# Designing a minibinder against UPF0235 protein Plabr_2117

The target is UPF0235 protein Plabr_2117, from Rubinisphaera.

Target sequence: MSEASGENAVAIEQTDENGVLLPLRVTPGAKRNAVGGVHDGALKVAVTQIAERGKANQQVLKILAKALGLKKSQLTLVSGETSRNKRIACRDVSAAELLQRISNLPANG

Starting binder sequence: SQRRLRREVTILLDAQRKQMLKVIENFKKTGDKEEMERNMKALKRVYGAVFRDIVKGMNEKNRKEAERMLGKLMKEIARRVKEAQ

Folding the sequences together gives this model.
Amino acid sequence: MSEASGENAVAIEQTDENGVLLPLRVTPGAKRNAVGGVHDGALKVAVTQIAERGKANQQVLKILAKALGLKKSQLTLVSGETSRNKRIACRDVSAAELLQRISNLPANG
Amino acid sequence: SQRRLRREVTILLDAQRKQMLKVIENFKKTGDKEEMERNMKALKRVYGAVFRDIVKGMNEKNRKEAERMLGKLMKEIARRVKEAQ
């Protein structure tokens, strides 16, 4: 299918306690790790790890932190441990700053 | 503080502009007007919610300036959309 799919907004939510919830759509078993692009309001993350628990979740957090310039300790998986649809709590970053960092990612992840 | 809130608006609007320009560039490649309109609506919704949260903490002077900056952005985007059609 065409590579020219448009970008949608990542549907972040501001939370109590100075956090932002970031929805992810994860593709395990990819040829390479990548962060970027949007699927149904979720930020796309591709990881090479095939398992969807344990190692794959840790790889997602590591790759996401690097791509967004955040510390891994700022990221907590709050839902979707065994699902490709995950929600990550991001601490100590404003919604505006998070959106700016997302805007700098490549369009196709 | 008011200085921090002004910085947050600048950051937000720069990111919004970047994302909306990407939507326009993609439309130029695909010609899919409905996709462009859906993506623009989604960006307006997400960025608008954050914008409103930021301006709630601003004094009147800073709120008016932030709204002026947003208006300028949306006029630029509208012009570019017209040019791409």

All structures and binding effects here are computed rather than measured, and they could be mistaken.

## 1. Ala15His

The binder bearing Ala15His is predicted to stick to the target far worse than the starting design, which stays as our template, the best design so far. Binder Ala15, in helix 1, rests against target Gln100. With histidine there, the binder cannot be placed reliably on the target, perhaps because a ring does not fit where a methyl group sits comfortably.

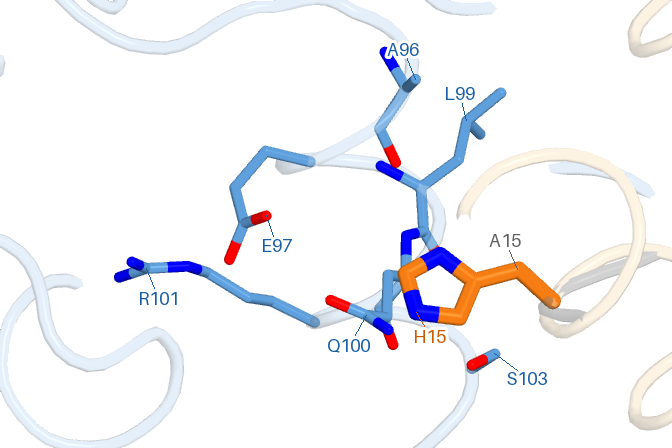
Ala15His is laid onto the template's pose, with the old side chain in gray, the new one in orange, and target residues including Ala96, Leu99 and Gln100 in blue. Throughout, dashed lines are the polar contacts of just the one model drawn; the text goes by what most predictions agree on, which may be fewer bonds.

## 2. Leu12Ala, Lys22Arg and Asn26Arg

For Leu12Ala, Lys22Arg and Asn26Arg together, the computed binding verdict is strongly unfavorable. Locally, these helix 1 mutations change little. Ala12 still meets target Ala96, Arg22 keeps the hydrogen bonds to the backbone of target Ser103 and Leu105, and position 26 grazes target Glu7 instead of Ala4. Elsewhere, binder Glu8 loses its hydrogen bond to target Ser94, while binder Val50 and Asp53 gain packing. No single mutation can be blamed.

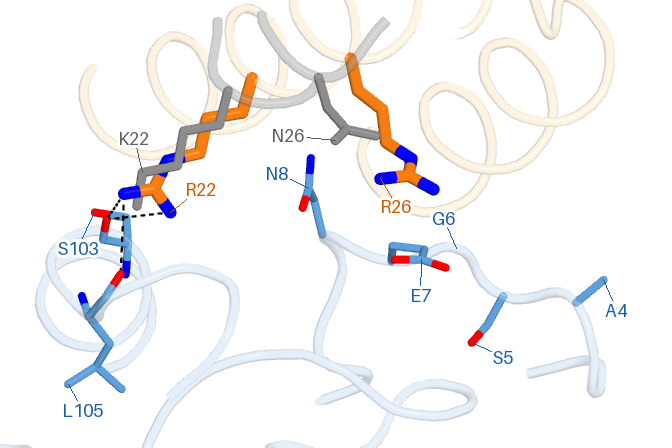
Lys22Arg and Asn26Arg appear with target residues including Ala4, Glu7, Ser103 and Leu105.

## 3. Lys22Ile

For the Lys22Ile variant, the predicted strength of binding shrinks sharply. Binder Lys22 donates hydrogen bonds to the backbone of target Ser103 and Leu105, where a helix gives way to a loop. Isoleucine is shorter and its side chain has no donor, which may explain why no dependable bound arrangement emerges.

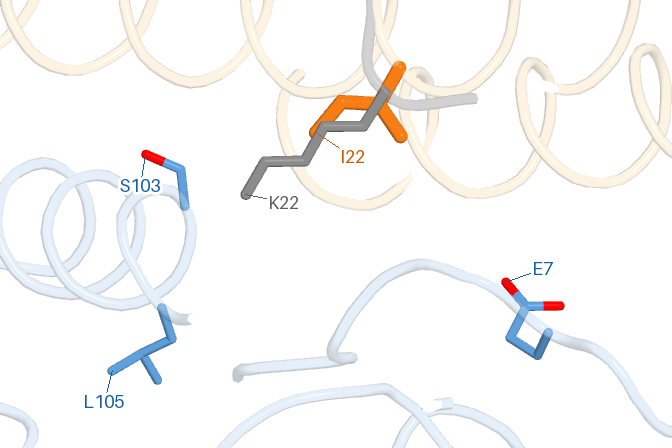
Lys22Ile is shown beside target Glu7, Ser103 and Leu105.

## 4. Glu8Val, Ile11Pro and Glu35Leu

The design carrying Glu8Val, Ile11Pro and Glu35Leu is expected to hold the target much less well than the template. Originally, binder Glu8 hydrogen-bonds to target Ser94, binder Ile11 lies against target Ala96 and Gln100, and binder Glu35 bonds to the backbone of target Gly6. The variant's placement is uncertain. Losing two polar groups could hurt, as could a proline straining helix 1, but these effects cannot be separated.

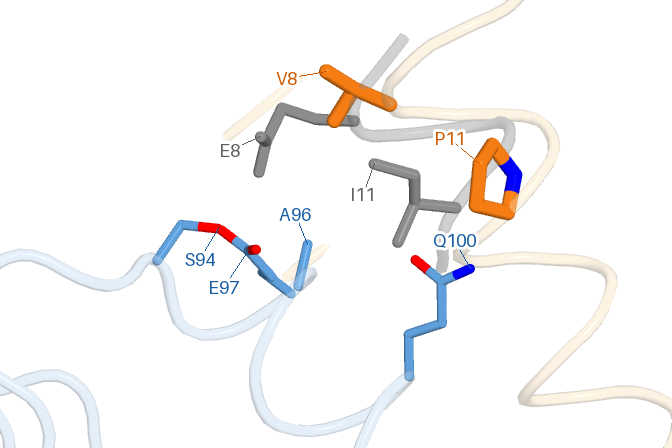
Ile11Pro and Glu8Val are drawn with target Ser94, Ala96, Glu97 and Gln100.

## 5. Lys18Gln

Looking at Lys18Gln, we find an unfavorable binding prediction. Lys18, in binder helix 1, leans on target Ser103 and hydrogen-bonds to target Asn104. Glutamine only brushes them, probably because it is shorter. Binder Glu8, Lys22 and Asn39 also lose hydrogen bonds, suggesting that the disturbance spreads along the interface.

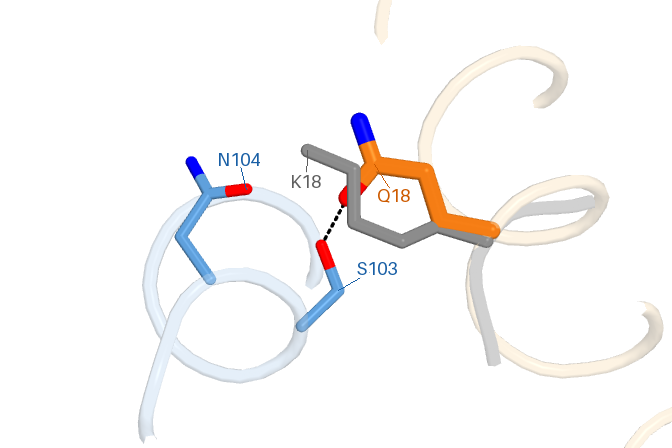
Lys18Gln is shown with target Ser103 and Asn104.

## 6. Leu12Ile

With Leu12Ile, modelled binding strength falls steeply. Binder Leu12 sits against target Ala96, whereas the isoleucine design has no well-defined position on the target. The two residues are the same size, so shape is the likely issue: isoleucine branches next to the backbone, which alters packing and suits a helix less well.

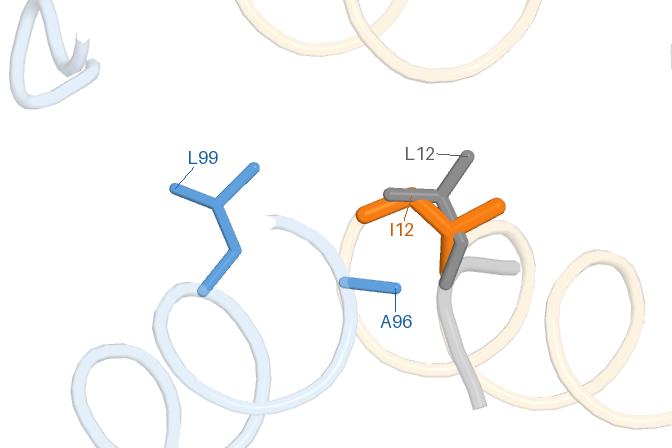
Leu12Ile appears beside target Ala96 and Leu99.

## 7. Glu35Lys

The binder bearing Glu35Lys is predicted to stick better than the template. In helix 2, Glu35 touches target Gly6 and hydrogen-bonds to its backbone. Lysine instead lies against target Glu7 and forms a salt bridge with it, so pairing opposite charges at this acidic loop plausibly accounts for the gain. Binder Leu43 and Asp53 also pick up packing with target Asn8 and Gln14, respectively, while binder Asn39 loses its packing with target Glu7. Glu35Lys joins the template.

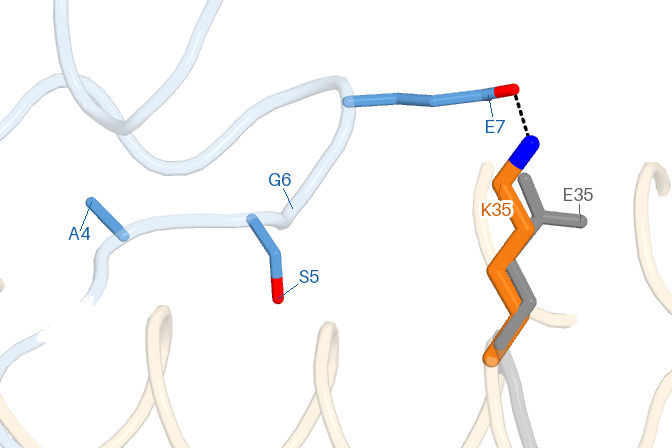
Glu35Lys is drawn with target Ala4, Ser5, Gly6 and Glu7.

## 8. Gln19Ser

The computed verdict on Gln19Ser is strongly unfavorable. In the current template, Gln19 reaches from helix 1 to target Asn8 and Ser103, hydrogen-bonding to the backbone of the former. Serine hardly reaches target Ser103, and binder Lys18 stops packing against that residue too. The position seems to need a longer side chain.

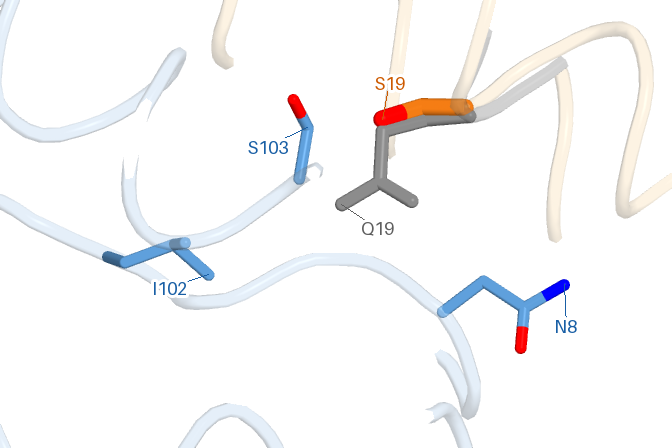
Gln19Ser is shown with target Asn8, Ile102 and Ser103.

## 9. Lys41Arg

For the Lys41Arg variant, predicted binding strength persists at about the same level. Neither side chain at this helix 2 position contacts the target steadily, and the positive charge is conserved. Binder Leu43 loses its contact with target Asn8 at no evident cost. The template keeps Lys41.

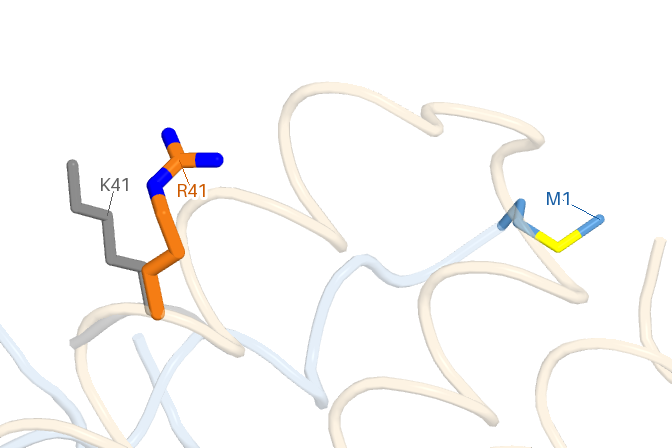
Lys41Arg appears with target Met1.

## 10. Leu12Phe, Asn26Glu and Arg38Lys

The design with Leu12Phe, Asn26Glu and Arg38Lys is expected to bind far worse than the template. Beforehand, binder Leu12 meets target Ala96, binder Asn26 grazes target Glu7, and binder Arg38 hydrogen-bonds to target Ser5. Afterward, the complex is too uncertain to read. Phenylalanine may crowd the interface, and the new glutamate may repel target Glu7, but neither effect is isolated.

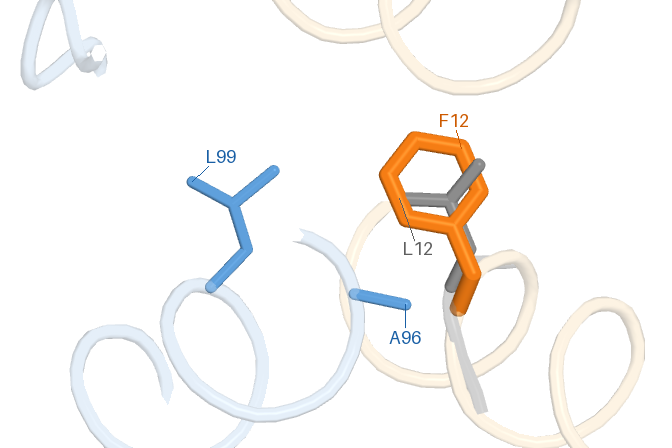
Leu12Phe is laid onto the template's pose beside target Ala96 and Leu99.

## 11. Tyr47Leu

For Tyr47Leu, the modelled binding verdict is unfavorable. Tyr47, in binder helix 2, rests on target Leu99, while leucine makes no lasting contact. Binder Ala15 now meets target Leu99, but binder Leu12 and Leu43 lose packing with target Ala96 and Asn8. Being hydrophobic is apparently insufficient without tyrosine's reach and shape.

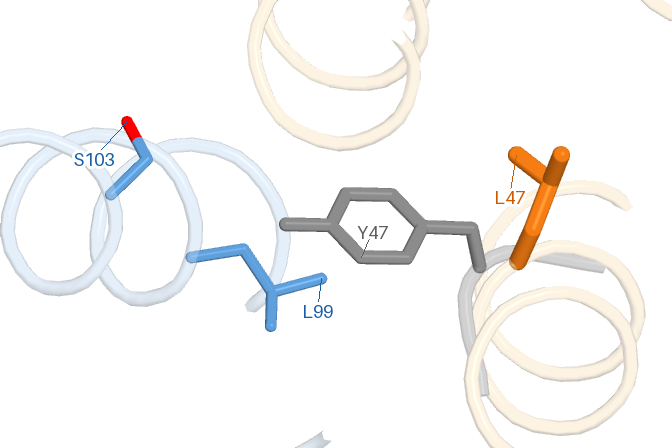
Tyr47Leu is drawn with target Leu99 and Ser103.

## 12. Gln16Leu

For the Gln16Leu variant, the predicted strength of binding grows. Neither residue at this helix 1 position has a steady partner on the target, so the contacts do not explain the result. Leucine might stabilize the binder's own fold, though that is conjecture. Gln16Leu is carried forward alongside Glu35Lys.

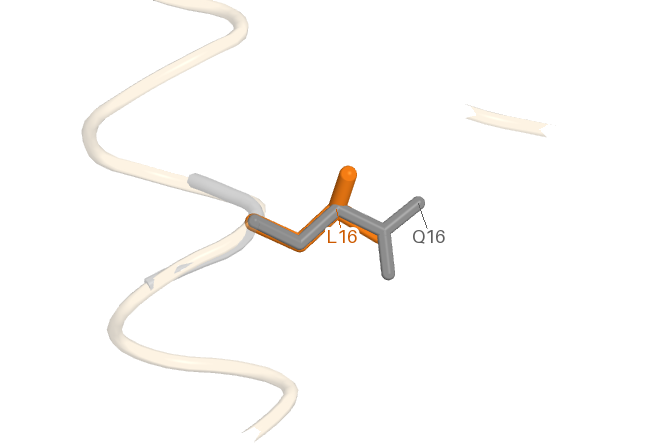
Gln16Leu is shown with no target residue near enough to draw.

## 13. Met69Gln

The binder bearing Met69Gln is predicted to stick about as well as the template. Position 69 lies in helix 3, and neither side chain engages the target, which is consistent with a neutral result. The mutation is not kept.

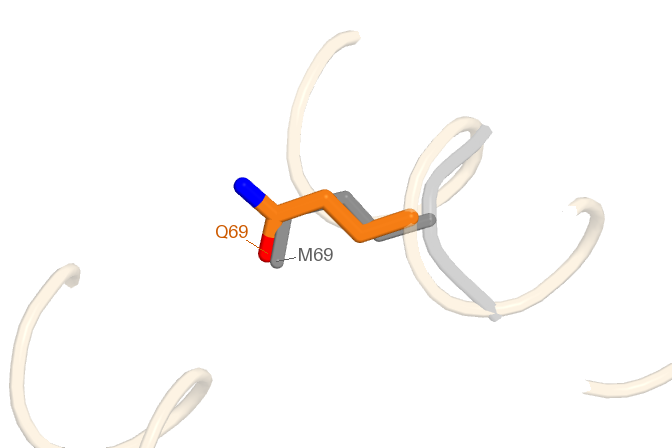
Met69Gln appears without any nearby target residue.

## 14. Gln19Met

Looking at Gln19Met, we get a neutral binding prediction. Methionine gives up glutamine's hydrogen bond to the backbone of target Asn8 but packs against target Asn8 and Ser103. Set beside Gln19Ser, this suggests that filling the space matters more than making that bond. The template is unchanged.

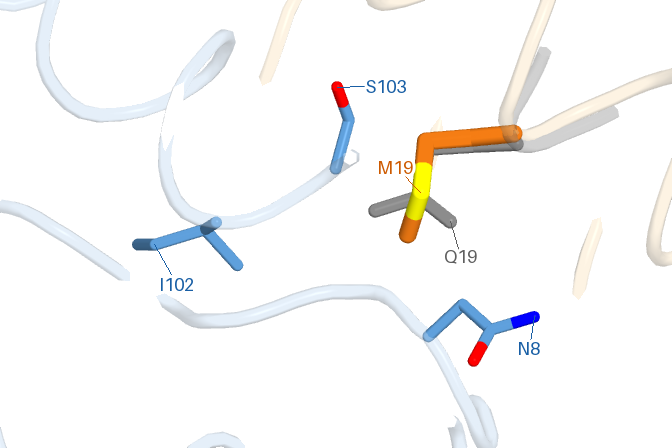
Gln19Met is shown beside target Asn8, Ile102 and Ser103.

## 15. Tyr47Trp

With Tyr47Trp, computed binding strength drops sharply. Tryptophan still contacts target Leu99, and binder Val46 gains contact with target Ala11. However, binder Glu8 and Gln19 lose their hydrogen bonds, and binder Lys18 no longer packs against target Ser103. The larger ring may shift the binder enough to loosen helix 1 from the target.

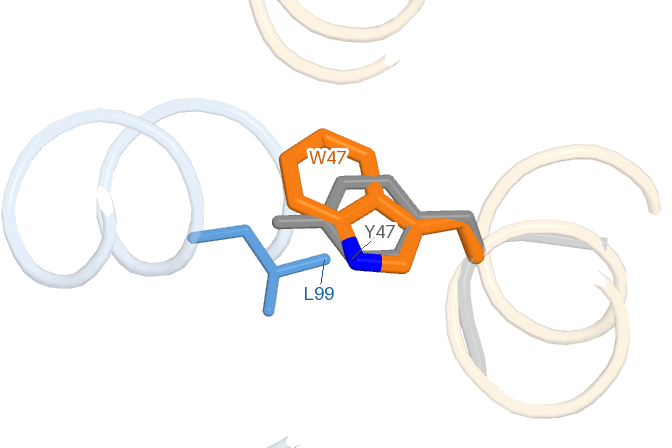
Tyr47Trp is drawn with target Leu99.

## 16. Thr10Asp, Asp14Pro and Gln19Met

The design combining Thr10Asp, Asp14Pro and Gln19Met is expected to hold the target better than the template. Positions 10 and 14 in helix 1 make no steady target contact before or after. Met19 stays against target Ser103 but lacks the hydrogen bond to target Asn8. In helix 2, binder Asn39 and Val50 gain packing with target Asn8 and Leu99, respectively.

Since Gln19Met alone is neutral, the gain seems to require at least one of the other mutations. Proline usually disrupts helices and might adjust this one's shape, but its contribution is not isolated. All three mutations enter the template.

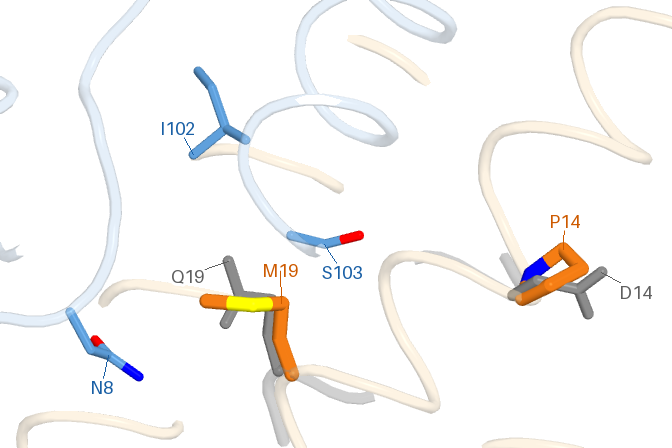
Gln19Met and Asp14Pro appear with target Asn8, Ile102 and Ser103.

## 17. Lys18Arg, Val46Ala and Ala49Glu

The predicted verdict on Lys18Arg, Val46Ala and Ala49Glu is unfavorable. Arg18 keeps lysine's contacts and adds a hydrogen bond to target Ser103. In helix 2, Val46 packs against target Val10 and Leu99, whereas Ala46 merely skims target Ala9 and Val10. Position 49 loses a faint contact with target Gln14. Lost hydrophobic packing is a plausible cause, although the mutations are not tested separately.

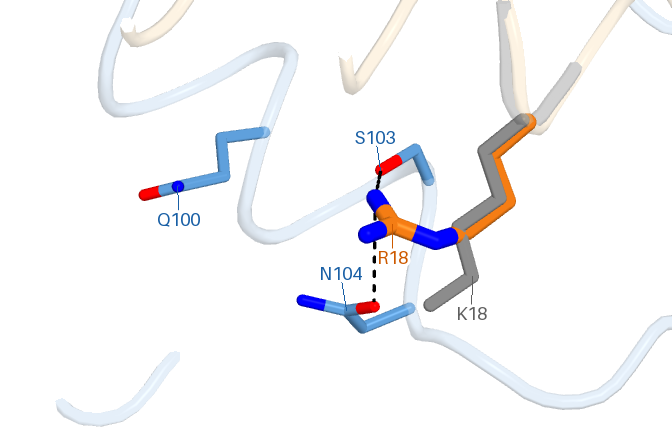
Lys18Arg is shown with target Gln100, Ser103 and Asn104.

## 18. Arg38Val

For the Arg38Val variant, modelled binding strength holds roughly steady. In this template, Arg38 of helix 2 only brushes the target from Glu3 to Gly6. Valine settles against target Ala4, but the new contact brings no clear benefit, and the mutation is not kept.

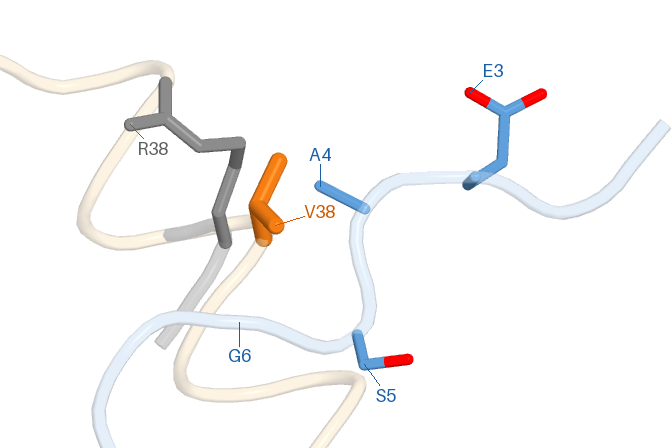
Arg38Val is drawn with target Glu3, Ala4, Ser5 and Gly6.

## The best design and what the target favors

Design 16 is the best overall and is predicted to bind far better than the start, with a confidently modelled interface. It carries Thr10Asp, Asp14Pro, Gln16Leu, Gln19Met and Glu35Lys.

Final binder sequence: SQRRLRREVDILLPALRKMMLKVIENFKKTGDKEKMERNMKALKRVYGAVFRDIVKGMNEKNRKEAERMLGKLMKEIARRVKEAQ

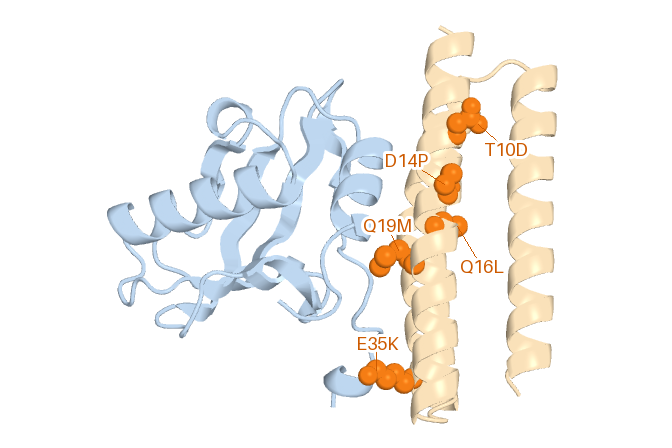
The final complex shows the target in pale blue and the binder in pale orange, with side chains that differ from the start as orange spheres.

The predictions favor a close fit between binder helix 1 and the target helix around Ala96 and Gln100. Binder Ile11, Leu12 and a small Ala15 supply that packing, and every design that replaces Leu12 fares much worse. Polar contacts flank this patch: binder Glu8 bonds to target Ser94, while the long donors Lys18 and Lys22 reach target Asn104 and the backbone of target Ser103. Binder position 19 favors the length of glutamine or methionine.

On binder helix 2, the predictions favor hydrophobic packing by Leu43, Val46, Tyr47 and Val50, which together cover target Asn8 to Val10, Ala95 and Leu99. Binder Asn39 bonds to the backbone of target Glu7, and binder Asp53 meets target Gln14. Lysine is preferred to glutamate at binder position 35, although its salt bridge is not among the final design's steady contacts. Positions without target contacts can matter too, as Gln16Leu shows.

The predictions argue against bulk at binder position 15, branching near the backbone at 12, shorter side chains at 18, 19 and 22, and either leucine or tryptophan in place of Tyr47.